Mutational analysis of a minibinder against an Actinidia fructosidase inhibitor

The target was the cell wall / vacuolar inhibitor of fructosidase from Actinidia.

Target sequence: MSMSFTMTRVVLLFLFVSSALNYRSQADLIDKTCMETQYSGLCISTLRSSRSSKGADRDGLVRIIFQTGLAKATSTLNLVNNLLKRATDGSPLQECLETCADVYETIQIYVQDSLEDVGVNNNEAADYGEKAENELQDCEQAFSEKNIKTPLPLVANNNVVKQLVIIGTDLVVV

Starting binder sequence: GALARKLVRKSFKILKANAARMTPDQRAEAKNLIKKITFADPNKTTDDDLRDRMQDFADYVEAAVA

All structures and binding effects described here were predicted by computation, and none was measured experimentally.

The first variant carried V8E, in the binder's first helix, and its predicted binding was reduced. Val8 had only grazed the target's Tyr110, and with glutamate the binder could not be placed reliably. A negative charge was probably unwelcome beside an aromatic ring on a largely acidic surface.

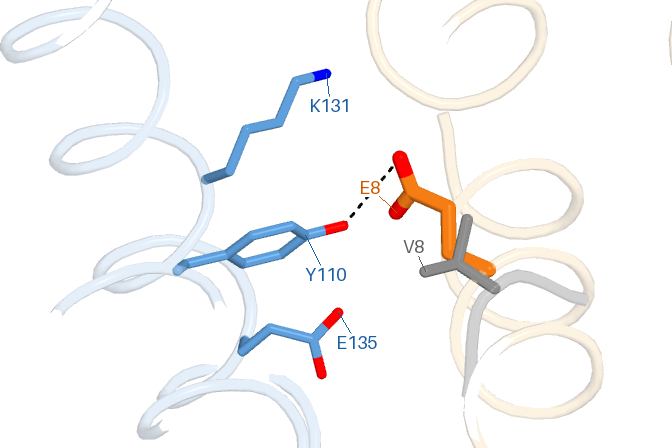
V8E near target Tyr110, Lys131 and Glu135, with the old side chain in gray, the new one in orange and target residues in blue. The close-ups each come from a single predicted structure, whose polar contacts are dashed; some don't hold up in repeat predictions, and the text doesn't count them.

R5Q, in the same helix, was predicted to diminish binding sharply. Arg5 had rested against the target's Asn134 and Asp138, forming a salt bridge with the latter. Neutral glutamine cannot supply that charge pairing, which may explain why the modelled complex became uncertain.

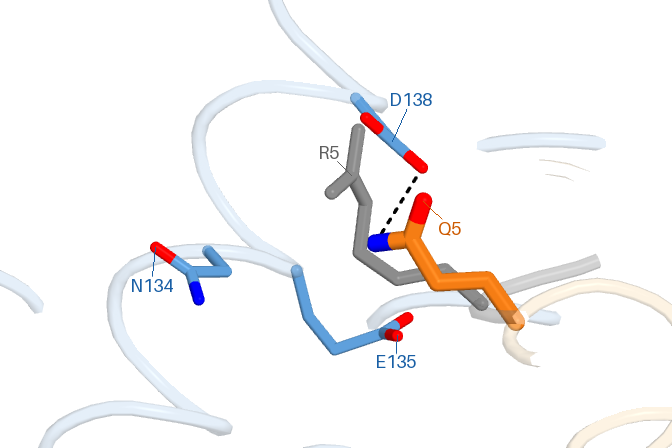
R5Q with target Asn134, Glu135 and Asp138.

With R9L, predicted binding was improved. Arg9 had touched the target's Asp102, Val103 and Thr106 and formed salt bridges with Glu135 and Asp138. The binder now shifted, and Leu9 lay against Asp102, Glu105 and Thr106. The binder's Arg5 gave up its close packing with Asn134 and Asp138 for Asp102, Val103 and Thr106, and paired with both Glu135 and Asp138, while its Phe12 lost Thr106. One arginine could apparently serve this acidic patch, leaving position 9 to make nonpolar contact. This variant became the parent sequence.

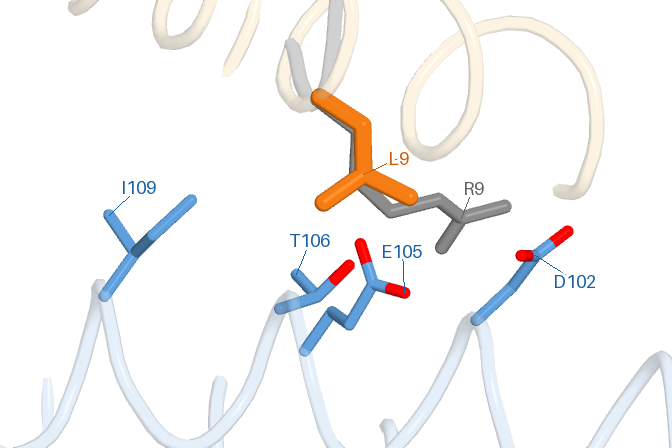
R9L with target Asp102, Glu105, Thr106 and Ile109, the old binder overlaid on the new pose.

K35Y, in the binder's second helix, was expected to hurt greatly. Lys35 had formed a salt bridge with the target's Glu124, and the tyrosine variant had no dependable binding position. A bulky, uncharged ring seemed a poor substitute for a flexible, positive side chain.

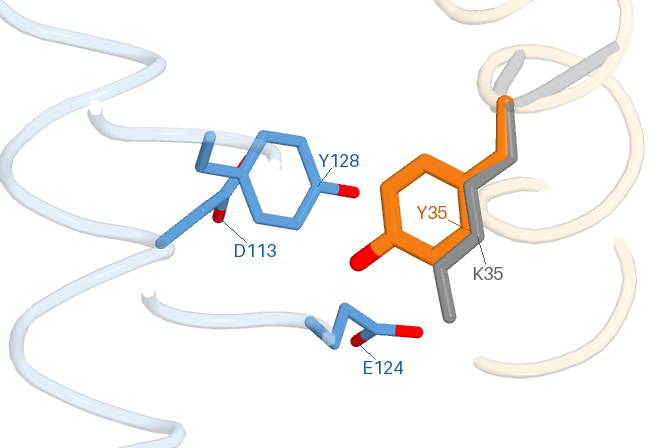
K35Y, overlaid on the parent's pose, with target Asp113, Glu124 and Tyr128.

Predicted binding also fell steeply with R5H, and the binder's placement became doubtful. Histidine is shorter than arginine and mostly neutral, so it probably could not both lie along the target's Val103 and Thr106 and pair with Glu135 and Asp138.

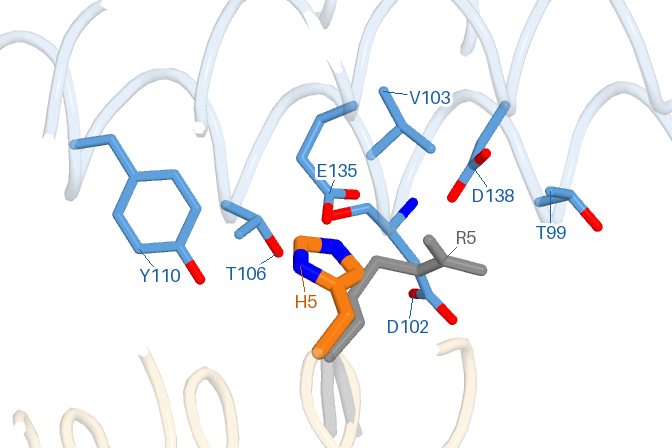
R5H, overlaid on the parent's pose, with target residues including Val103, Thr106, Glu135 and Asp138.

L9V and F39A together were predicted to diminish binding severely, leaving no well-defined complex. Valine shortened the side chain facing the target's Asp102, Glu105 and Thr106, while alanine removed the second-helix ring that had covered Asp127, Tyr128 and Lys131. Lost nonpolar contact was a plausible cause, although the two effects could not be separated.

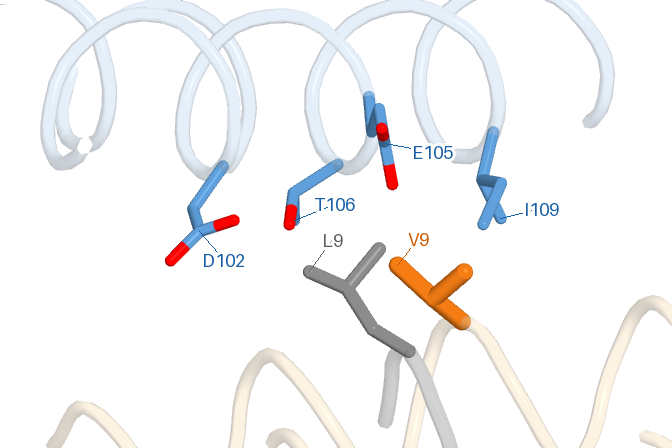
L9V with target Asp102, Glu105, Thr106 and Ile109.

The next variant combined L9F with K35E, and predicted binding was greatly reduced. The orientation of the binder was unresolved. Phenylalanine may have crowded the space leucine had occupied, and Glu35 would be expected to repel the target's Glu124, the former partner of Lys35. Either could have been responsible.

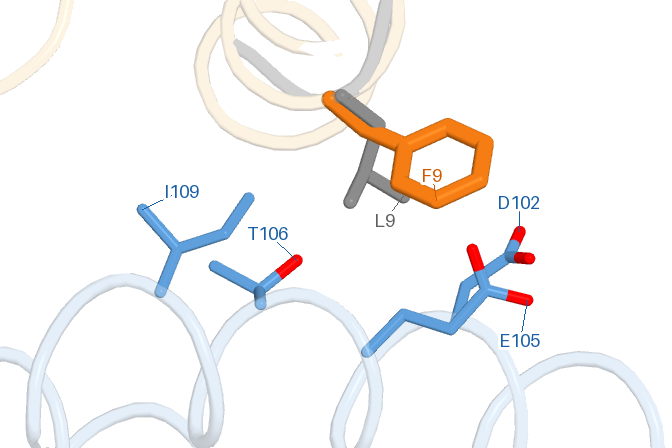
L9F, overlaid on the parent's pose, with target Asp102, Glu105, Thr106 and Ile109.

R5Y was expected to hurt badly, and it too yielded no reliable arrangement. Tyrosine is large and can donate a hydrogen bond, but it has no positive charge for the target's Glu135 and Asp138. Size alone did not appear to replace arginine.

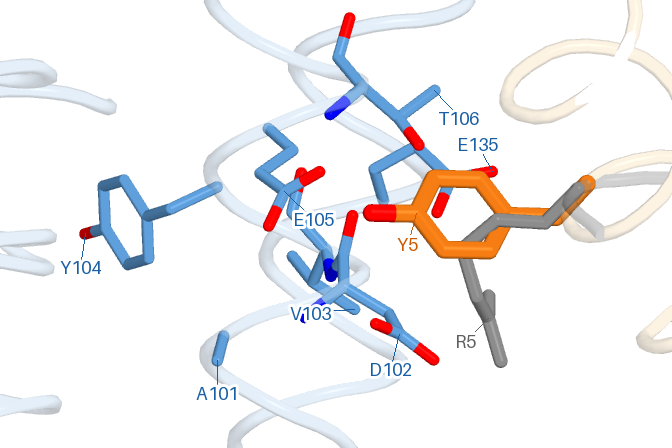
R5Y, overlaid on the parent's pose, with target residues including Asp102, Val103, Thr106 and Glu135.

A large drop in predicted binding followed T38E with F39M. In the second helix, Thr38 had contacted the target's Tyr110 and Lys131, with a backbone hydrogen bond to the latter, and Phe39 had lain beside it. The variant could not be positioned with confidence. Added charge at 38, the exchange of a flat ring for a flexible chain at 39, or both may have disturbed the fit.

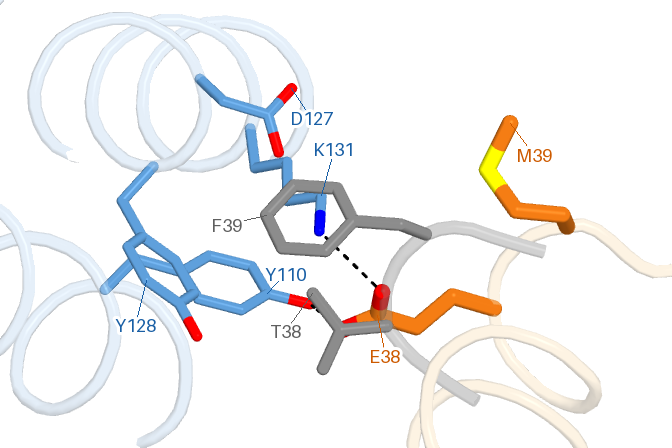
T38E and F39M with target Tyr110, Asp127, Tyr128 and Lys131.

K6R paired with T38Q was predicted to diminish binding. Lys6 in the first helix had brushed the target's Asp102, whereas Arg6 made no persistent contact. Gln38 kept Tyr110 and the backbone hydrogen bond to Lys131 and added a hydrogen bond to Asp113, but no longer nestled against Lys131. The extra polar bond did not make the pair favorable, and neither mutation could be blamed individually.

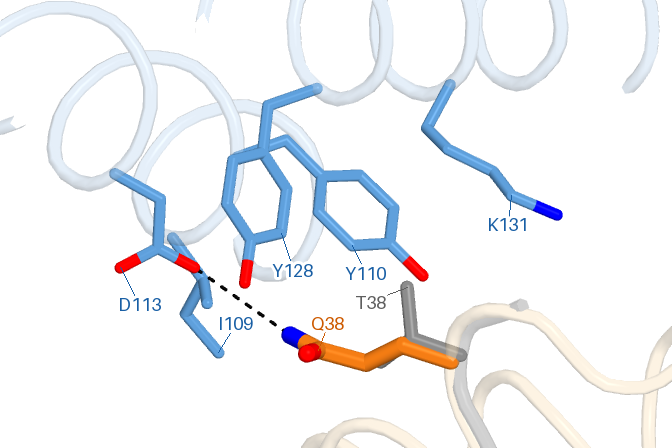
T38Q with target Ile109, Tyr110, Asp113, Tyr128 and Lys131.

For R5K with L9I, predicted binding was much reduced, and the docking became ambiguous. Both mutations were conservative. Lysine, however, lacks the reach and the broad guanidinium group with which Arg5 had engaged the target's Glu135 and Asp138, and isoleucine branches closer to the backbone than leucine. This variant alone could not show which difference mattered.

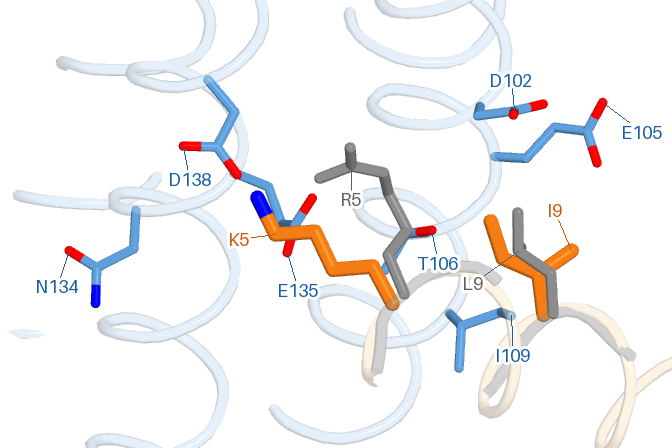
R5K and L9I, overlaid on the parent's pose, with target residues including Asp102, Thr106, Glu135 and Asp138.

F12L and F39L, introduced together, were expected to hurt substantially. Phe12 in the first helix had leaned on the target's Ile109, and Phe39 on Asp127, Tyr128 and Lys131. Leucine preserved hydrophobicity, yet no stable placement emerged, suggesting that at least one site needed the size or flatness of a ring.

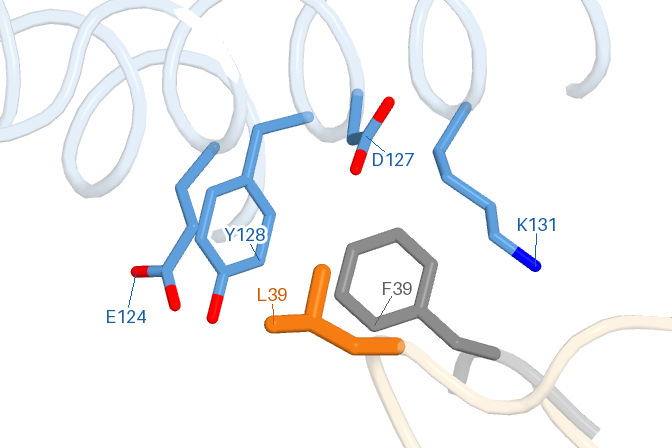
F39L with target Glu124, Asp127, Tyr128 and Lys131.

Combining R5L with L9H was predicted to diminish binding markedly, and the interface could not be modelled reliably. Leu5 could form no salt bridges with the target's Glu135 and Asp138, while His9 put a polar ring where leucine had met Thr106. The earlier replacements of Arg5 suggested that its loss could have been sufficient.

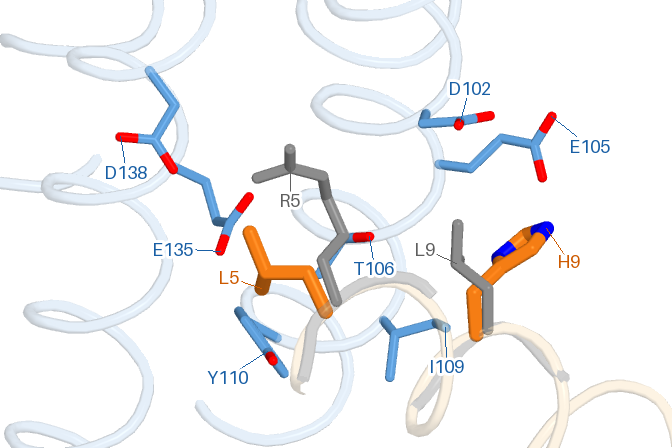
R5L and L9H, overlaid on the parent's pose, with target residues including Asp102, Thr106, Glu135 and Asp138.

R5K with F39Y likewise left predicted binding far lower and the complex poorly defined. Tyrosine kept the ring facing the target's Asp127, Tyr128 and Lys131 but added a hydroxyl group. Both variants containing Lys5 had now fared badly, which cast suspicion on lysine and left the effect of Tyr39 unknown.

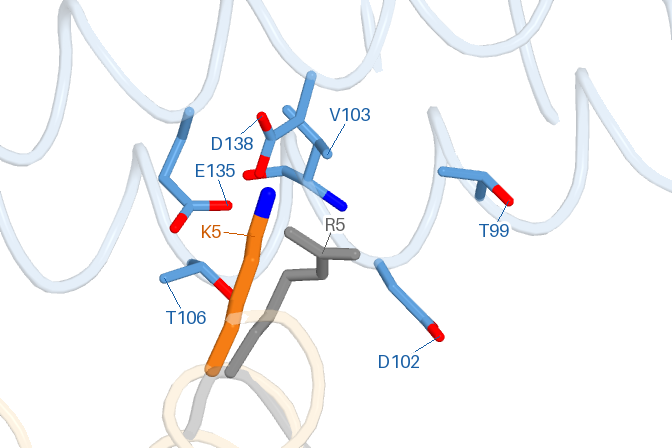
R5K, overlaid on the parent's pose, with target residues including Val103, Thr106, Glu135 and Asp138.

V8I together with L9I was predicted to boost binding. Val8 had lain against the target's Tyr110 in the parent, whereas the larger Ile8 reached Ile109. Ile9 kept Asp102 and Glu105 but lost Thr106, and the binder's Thr38 gained contact with Tyr128. Better hydrophobic packing may have contributed, although neither mutation was tested alone. The tolerance of Ile9 here further implicated lysine in the earlier R5K and L9I result. This variant became the parent sequence.

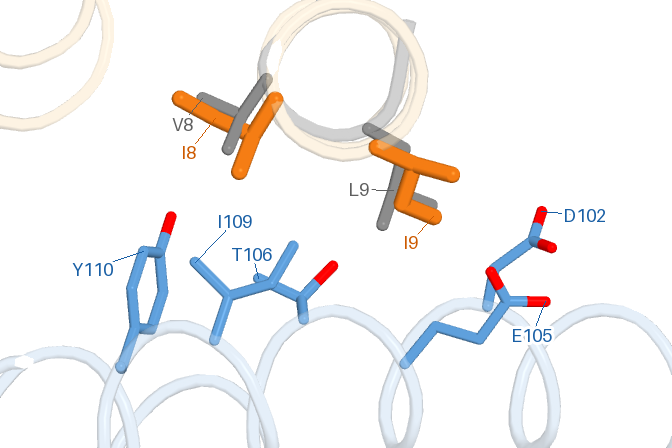
V8I and L9I with target Asp102, Glu105, Thr106, Ile109 and Tyr110.

Predicted binding was improved by I9L with F12Y. The restored Leu9 regained the target's Thr106, and Tyr12 lay on Ile109 as phenylalanine had, with no new hydrogen bond evident. Elsewhere in the binder, Ile8 lost Ile109 and Lys6 lost a salt bridge it had made with Asp102 in the parent. The recovered Thr106 contact may have helped, but the contacts did not fully explain the gain. Both mutations were carried into the parent sequence.

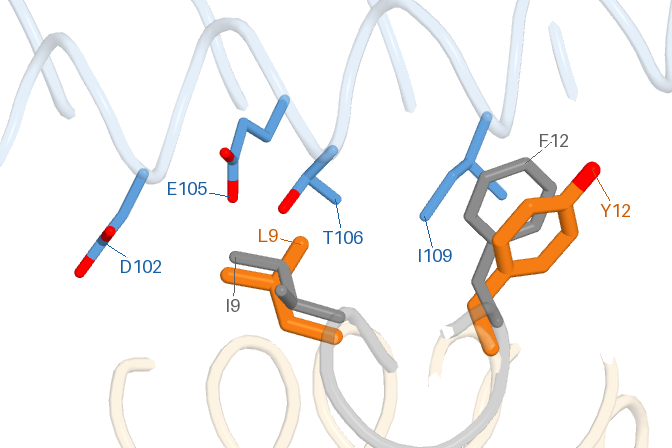
I9L and F12Y with target Asp102, Glu105, Thr106 and Ile109.

With R27Q and T38V, both in the second helix, predicted binding was essentially unchanged. Neither residue at position 27 made lasting contact with the target. Valine, close to threonine in shape, preserved the contacts with the target's Tyr110, Tyr128 and Lys131, including the backbone hydrogen bond, so the threonine hydroxyl appeared dispensable. The parent sequence was retained.

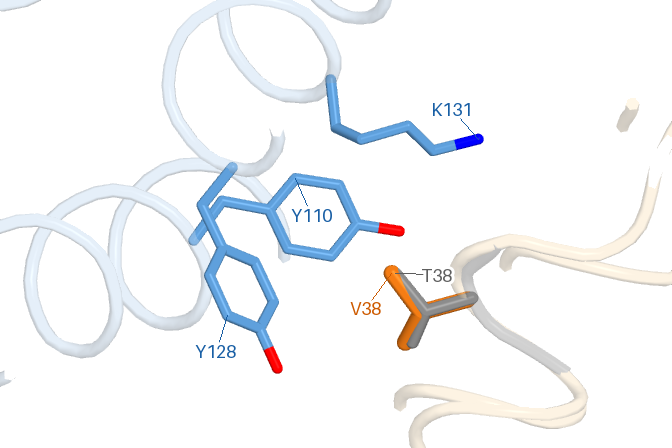
T38V with target Tyr110, Tyr128 and Lys131.

K31E was expected to hurt binding. Lys31, in the second helix, had formed a salt bridge with the target's Asp113, whereas Glu31 made no consistent contact. The charge reversal probably replaced attraction with repulsion, and it was not kept.

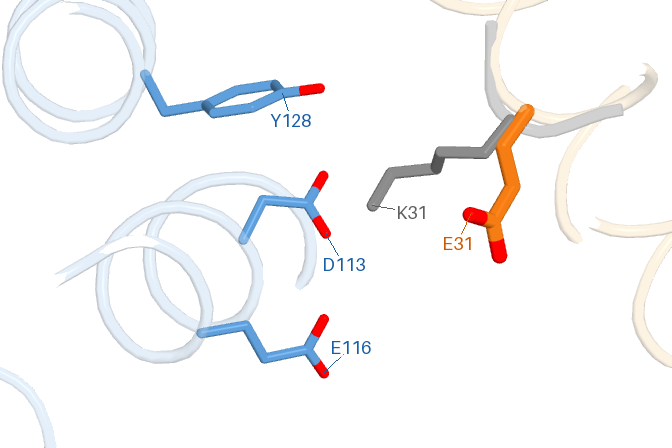
K31E with target Asp113, Glu116 and Tyr128.

The best design overall therefore carried V8I, R9L and F12Y. Its predicted binding was far better than that of the starting binder, and its interface was modelled with confidence, with Ile8 resting on the target's Tyr110.

Final binder sequence: GALARKLILKSYKILKANAARMTPDQRAEAKNLIKKITFADPNKTTDDDLRDRMQDFADYVEAAVA

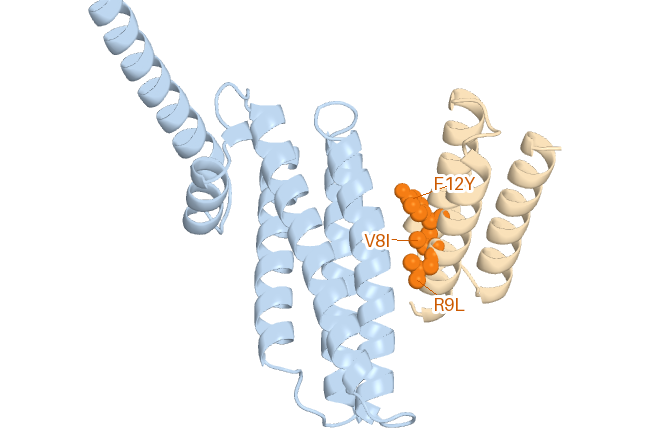
The final complex, with the target in pale blue, the binder in pale orange and side chains differing from the start as orange spheres.

Taken together, the predictions favored a binder that met this acidic, helical surface with well-placed positive charges around a nonpolar center. Arginine at binder position 5, paired with the target's Glu135 and Asp138, was the clearest requirement, since every variant replacing it fared far worse. Lysines at 31 and 35 were favored opposite the target's Asp113 and Glu124. Positive charge was not preferred everywhere, however: at position 9, leucine against the target's Asp102, Glu105 and Thr106 outperformed arginine.

The remaining contacts favored an aliphatic residue at binder position 8 near the target's Tyr110, an aromatic ring at 12 over Ile109, compact threonine or valine at 38, and phenylalanine at 39 against Asp127, Tyr128 and Lys131. The preferences at 12, 38 and 39 were less certain because they rested on paired mutations. The predictions argued against glutamate at 8 or 31, against giving up the salt bridges at 5 and 35, and, more tentatively, against longer polar side chains at 38 or removal of the aromatic rings.